Client: The target is ribonuclease P protein component: MDQRFSKTLRLKTPEQFGTIIRKGRVATDRMLVLNAMSNDLGFSRIGITIPKKAGNAVVRNRWKRLIREAFRTQKDQLPQGFDFVVRPRRGAIAEHAAIRKSLVSVAWRATGQRRGDDAKRKPESKS

The starting nanobody, numbered sequentially along its chain, is: QVQLQESGGGLVQAGGSLRLSCAASGNTSSINNMGWYRQAPGKERELVASINTGGYTAYADSVKGRFTISRDNAKNTVYLQMNSLKPEDTAVYYCAAVTLGDDPDGGDDFYATMYWGQGTQVTVSS

Computed backbone of the complex, before any changes:
């Protein structure tokens, strides 16, 4: 049976953002604020919102680009099965390495799961 | 393109166990996520479990503690160990793989392409 289709990993609509912000768990650090809500897709999606108070258009586009790339390049380190909505923490300055580290940290904290131990928690054969 | 081959389905008594396998072939270096979905007659297809290349998992609430997904990245194969099976677990189980691509129109989107296997029947009798 030929079953193939494509879906965007980007959340785009105000309805999607509103639902996740309203019903999702939140985590924050010095760089980012992230809301997370379980989805039924088995993989994670991201919505990015950059408030006007984060800066002018150049600054806001830099924030959007860096968060997008942090998600794109670190999917193997992120929780699966969640929709994320992400925004800069007030007063934070966009910086590539800090955003990458922050995204992973706040994503895990917002899900309420511990990172990196799922395989070790499974019953495992001795040897 | 990605092709998926499931195996391991069958008939089992309630309380029993089954292990499903799914091997991916084709352009497997682009696969980020693999998993299992199921569809019972008259119901929508639902997530059962998924796992990414980093080993991070997602499970449906209805199977937590009973099912375990694992992945052999070298073989591009995922396994679903199903323990303590219930009649409610009866369904066709589909393997899925997710690959990622950029927006073909040059926009800000990332696109996930999902590839599906043919499905394998799991039947749990009382």
């Amino acid at each position: 049976m030929d079953q193939r289709f494509s879906k965007t990993l980007r959340l785009k609509t105000p309805e999607q953002f509103g639902t996740i912000i309203r019903k999702g768990r939140v985590a924050t650090d010095r760089m980012l604020v992230l809301n997370a809500m379980s989805n039924d897709l088995g993989f994670s999606r991201i919505g990015i919102t950059i408030p006007k108070k984060a800066g002018n258009a150049v600054v806001r586009n830099r924030w959007k680009r860096l968060i997008r790339e942090a998600f794109r390049t670190q999917k193997d380190q992120l929780p699966q099965g969640f929709d994320f909505v992400v925004r800069p923490r007030r007063g934070a300055i966009a910086e590539h390495a800090a955003i990458r580290k922050s995204l992973v940290s706040v994503a895990w904290r917002a899900t309420g799961q511990r990172r990196g131990d799922d395989a070790k928690r499974k019953p495992e054969s001795k040897s | 393109q990605v092709q998926l081959q499931e195996s391991g389905g069958g008939l089992v008594q309630a309380g029993g166990s089954l292990r499903l396998s799914c091997a991916a072939s084709g352009n497997t270096s682009s696969i980020n996520n693999m998993g299992w979905y199921r569809q019972a007659p008259g119901k929508e297809r639902e997530l059962v479990a998924s796992i990414n290349t980093g080993g991070y998992t997602a499970y449906a609430d209805s199977v937590k503690g009973r099912f375990t997904i694992s992945r052999d990245n070298a073989k591009n194969t995922v396994y679903l160990q199903m323990n303590s099976l219930k009649p409610e677990d009866t369904a066709v189980y589909y393997c899925a793989a997710v690959t990622l691509g950029d927006d073909p129109d040059g926009g800000d989107d990332f696109y996930a392409t999902m590839y599906w296997g043919q499905g394998t029947q799991v039947t749990v009798s009382s």

Consultant: All structures and binding effects here are computed predictions rather than measurements.

Client: What does G55R do in the binder's CDR2?

Consultant: Predicted binding is essentially unchanged, so the starting design remains the template. Glycine has no steady contact, and arginine only grazes target A119. Binder T53 gains a hydrogen bond to target D76, without evident benefit.

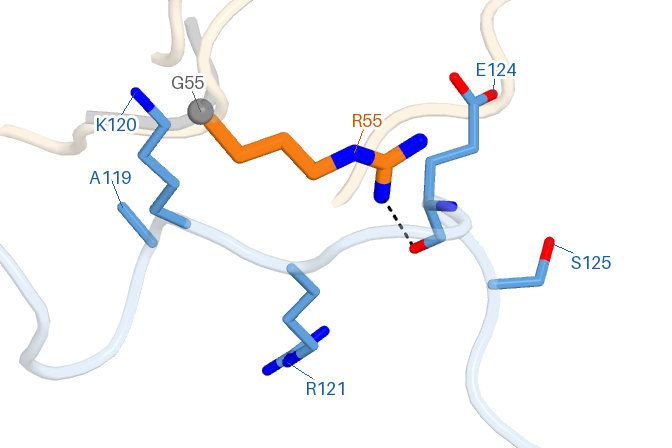
G55R near target A119, K120 and R121, with the old side chain gray, the new one orange and target residues blue. Only one of the repeated predictions is pictured each time, with dashes for its possible hydrogen bonds; the text follows the consensus of the predictions, so the two can differ.

Client: What about G54D in CDR2 with Y111N in CDR3?

Consultant: This mutant is predicted to destabilize the complex greatly. Both original residues make only glancing contact, G54 with target D76 and Y111 with target K7, T8 and L9. The mutant cannot be placed reliably, and neither replacement can be blamed alone.

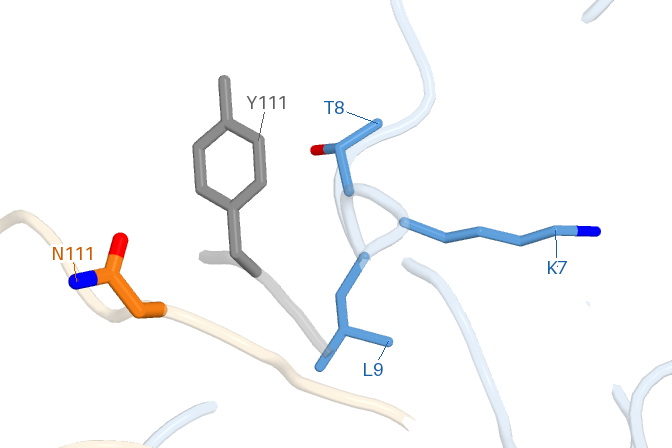
Y111N, overlaid on the template's pose, beside target K7, T8 and L9.

Client: And D109Y in CDR3?

Consultant: Predicted binding is greatly improved, and this mutant becomes the template. Aspartate only brushes target R10, whereas tyrosine lies against R10 and K12 and makes a backbone hydrogen bond to R68. Its ring probably suits the long hydrocarbon stems of those basic side chains. The binder also shifts, losing some contacts while its L100 reaches target F71 and its D102 pairs with target R68.

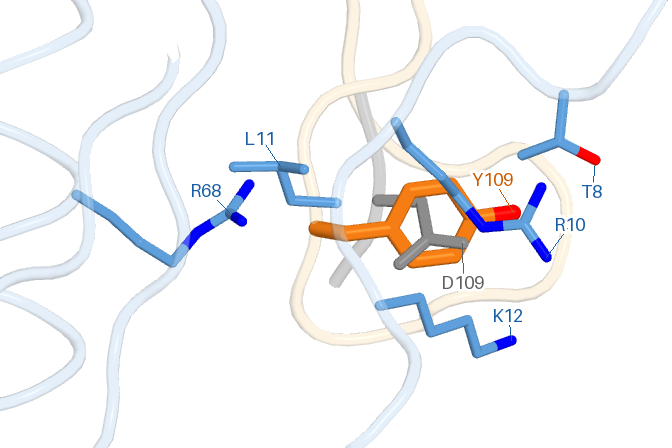
D109Y with target R10, K12 and R68.

Client: How does its neighbor F110L fare?

Consultant: It is expected to hurt badly. Phenylalanine nestles among target I46, R68, F71 and R72. Leucine keeps F71 and R72 and picks up T8 and L9, but loses I46 and R68, suggesting that it cannot fill the same space.

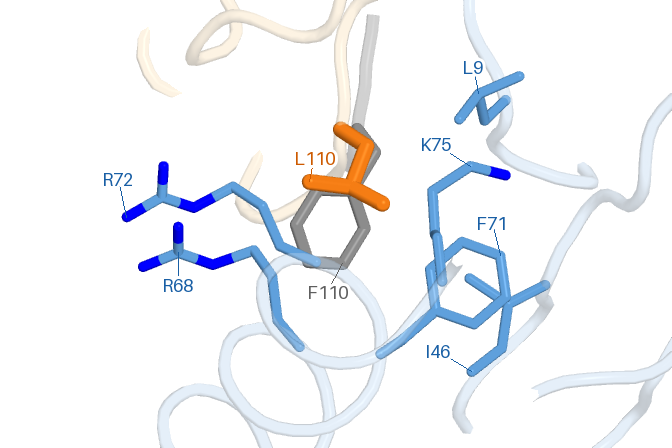
F110L among target L9, I46, R68, F71 and R72.

Client: Back in CDR2, what about G55D?

Consultant: Predicted binding is sharply reduced. Where glycine has no steady partner, aspartate just skims target K120, which hardly explains the loss. Since arginine is tolerated in the starting design, negative charge may matter more than size.

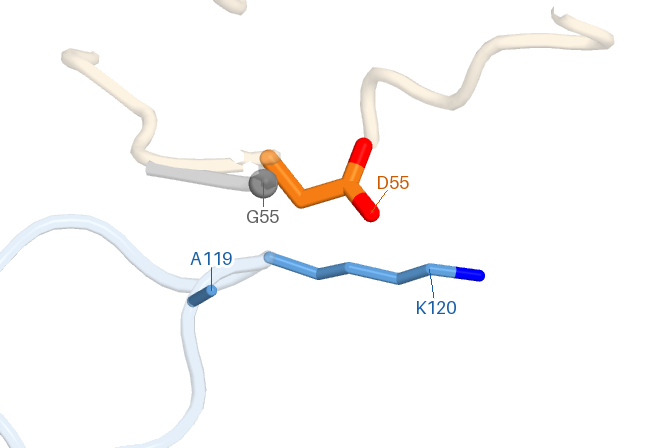
G55D near target A119 and K120.

Client: What happens with A112L in CDR3?

Consultant: It is predicted to destabilize the complex. Leucine retains alanine's contacts with target L9 and F43 and adds R45. The extra bulk may fit poorly here, despite touching more of the target.

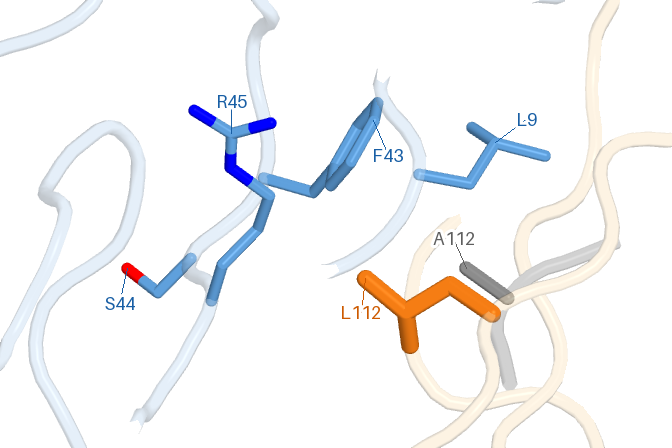
A112L with target L9, F43 and R45.

Client: And N32M in CDR1?

Consultant: Predicted binding is reduced. Methionine keeps asparagine's contact with target K75 and adds F43, but the binder moves, and its W116 trades target F5 for R4. That distant change may outweigh the local gain.

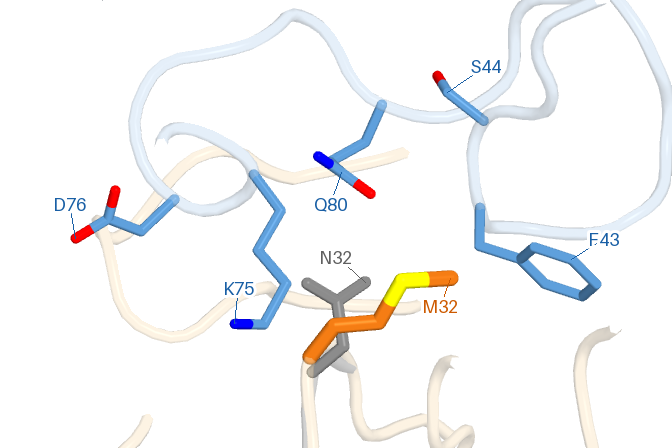
N32M beside target F43 and K75.

Client: What does I51K do in CDR2?

Consultant: This replacement is expected to hurt. Neither residue touches the target steadily, so the contacts offer no explanation. Isoleucine may support the nanobody's own fold.

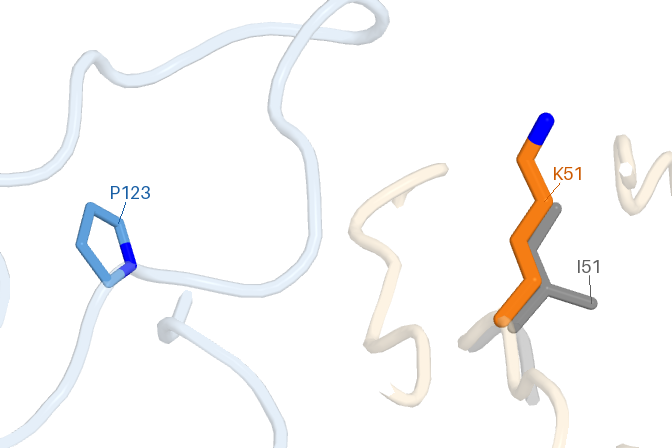
I51K shown with target P123.

Client: And T53I, in the same loop?

Consultant: Predicted binding falls steeply. Threonine sits at the edge of contact with target D76, and the mutant has no dependable placement. Perhaps a small polar side chain suits that acidic neighbor better than a larger, greasy one.

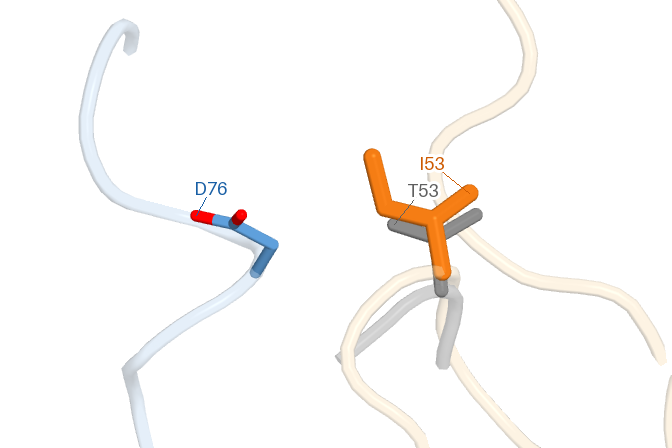
T53I near target D76.

Client: What about T53K together with Y56D?

Consultant: The pair is predicted to be strongly destabilizing, and its position on the target is uncertain. In the template, Y56 rests against target D76, Q77, W108 and R115 and hydrogen bonds to R115. Losing that ring is plausibly costly, but T53K may contribute too.

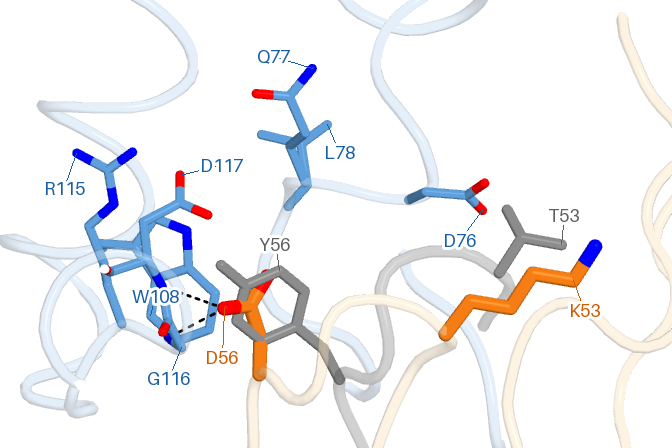
T53K and Y56D with target D76, Q77, W108 and R115.

Client: How about A58M, also in CDR2?

Consultant: It is expected to hurt severely. Alanine sits against target Q80, while the mutant finds no convincing orientation. There may be no room for a long side chain.

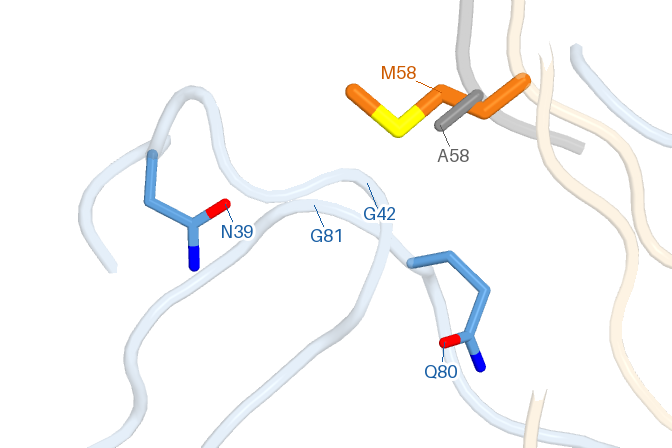
A58M near target G42, Q80 and G81.

Client: What if G55V in CDR2 accompanies Y109R in CDR3?

Consultant: Predicted binding is greatly reduced. Valine gains a contact with target P123, but arginine loses tyrosine's hold on target R10, K12 and R68, and the binder shifts. Repulsion from that basic patch is plausible, although the two replacements are not separated.

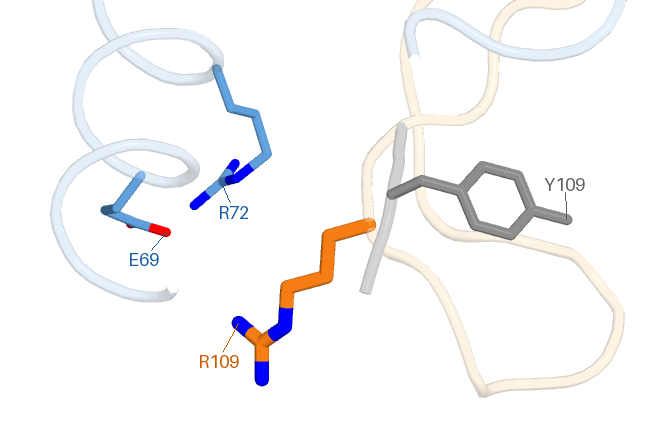
Y109R near target E69 and R72, with the template overlaid on the mutant's pose.

Client: And D108W with Y111L, both in CDR3?

Consultant: Together they are predicted to stabilize the complex, and both enter the template. Binder W108 gives up aspartate's salt bridge to target K64, but lies against I48, I50 and K64 and forms a backbone hydrogen bond with I48. Binder L111 reaches target R10, where tyrosine has no steady contact. Added nonpolar packing probably helps, though the credit cannot be divided.

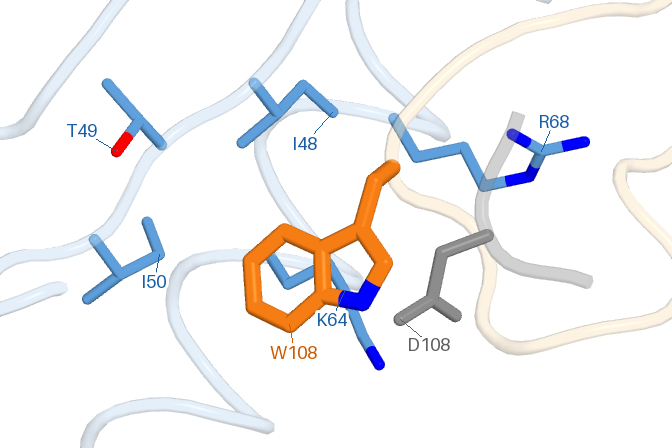
D108W with target I48, I50, K64 and R68.

Client: What does N33L do in CDR1?

Consultant: A large drop in binding is predicted. Asparagine hydrogen bonds to target Q80 and the G42 backbone while touching F43. Leucine's side chain cannot make those bonds, which may be why the mutant lacks a reliable placement.

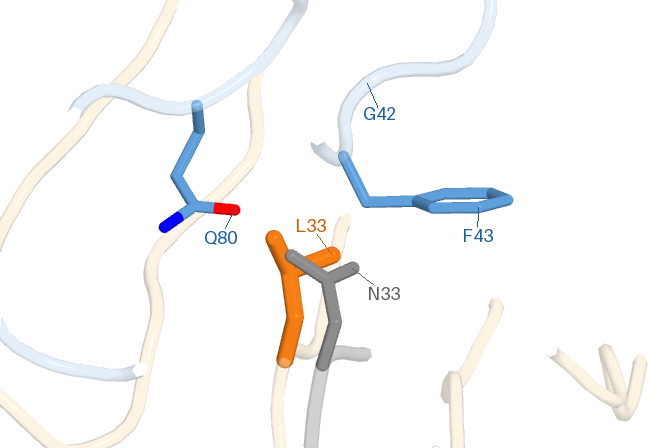
N33L beside target G42, F43 and Q80.

Client: And F110D in CDR3?

Consultant: It is predicted to destabilize the complex severely. Aspartate abandons the ring's contacts with target I46, R68, F71 and R72 for R10 and the L11 backbone. The binder shifts, and its Y37 and R45 lose target F5. As with leucine, the missing aromatic ring seems the likely cause.

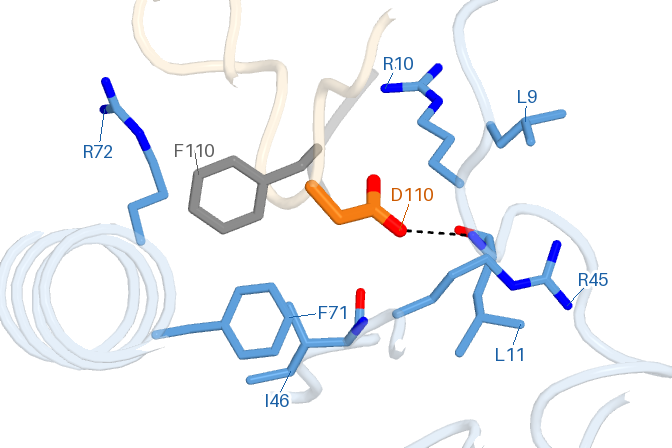
F110D among target R10, L11, I46, F71 and R72.

Client: What about Y109T, next door?

Consultant: This is expected to help, and the mutant becomes the template. Threonine loses target K12 but keeps R10, L11 and R68, adding hydrogen bonds to the L11 and I46 backbones. Its short side chain probably puts a hydroxyl where tyrosine cannot. Elsewhere, binder D103 and D105 gain salt bridges to target R10, and binder T57 bonds to target D118.

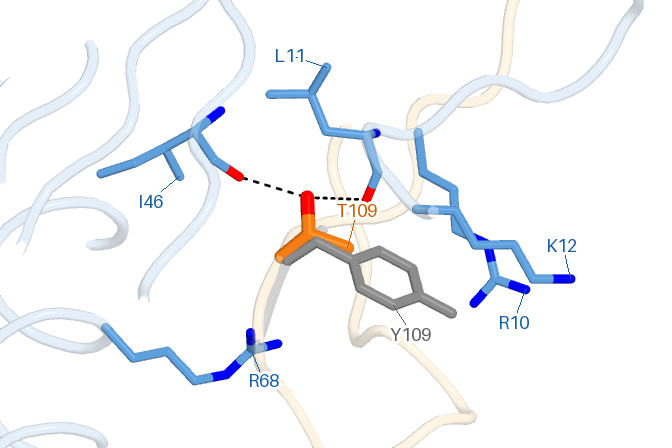
Y109T with target R10, L11, K12, I46 and R68.

Client: Which design is best overall?

Consultant: The one carrying D108W, D109T and Y111L relative to the start, with greatly improved predicted binding: QVQLQESGGGLVQAGGSLRLSCAASGNTSSINNMGWYRQAPGKERELVASINTGGYTAYADSVKGRFTISRDNAKNTVYLQMNSLKPEDTAVYYCAAVTLGDDPDGGWTFLATMYWGQGTQVTVSS

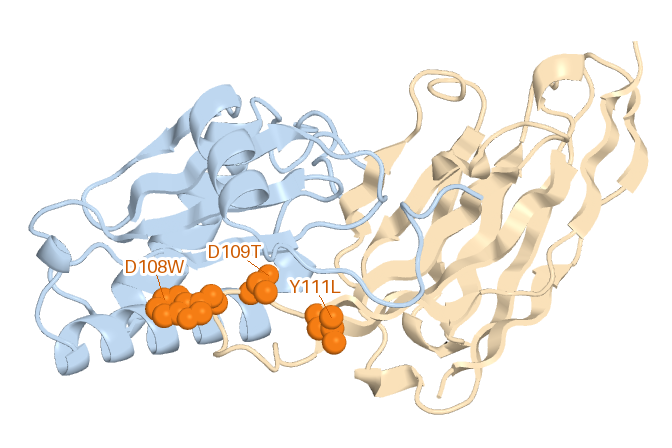
The final complex, with the target pale blue, the binder pale orange and side chains that differ from the start as orange spheres.

Client: So what does this target want from a binder?

Consultant: The predictions favor a CDR3 anchored by phenylalanine at 110, against target I46, R68, F71 and R72. At binder position 109 they prefer an uncharged residue, with threonine ahead of tyrosine and both ahead of aspartate, despite the basic surroundings. Binder W108 and L111 are favored as a pair, while D102, D103 and D105 supply salt bridges to target arginines.

In the other binder loops, the predictions favor keeping the hydrogen-bonding N33, along with N32, I51, T53 and probably the aromatic Y56. They disfavor enlarging the alanines at 58 and 112, placing aspartate at 55, or giving up the ring at 110.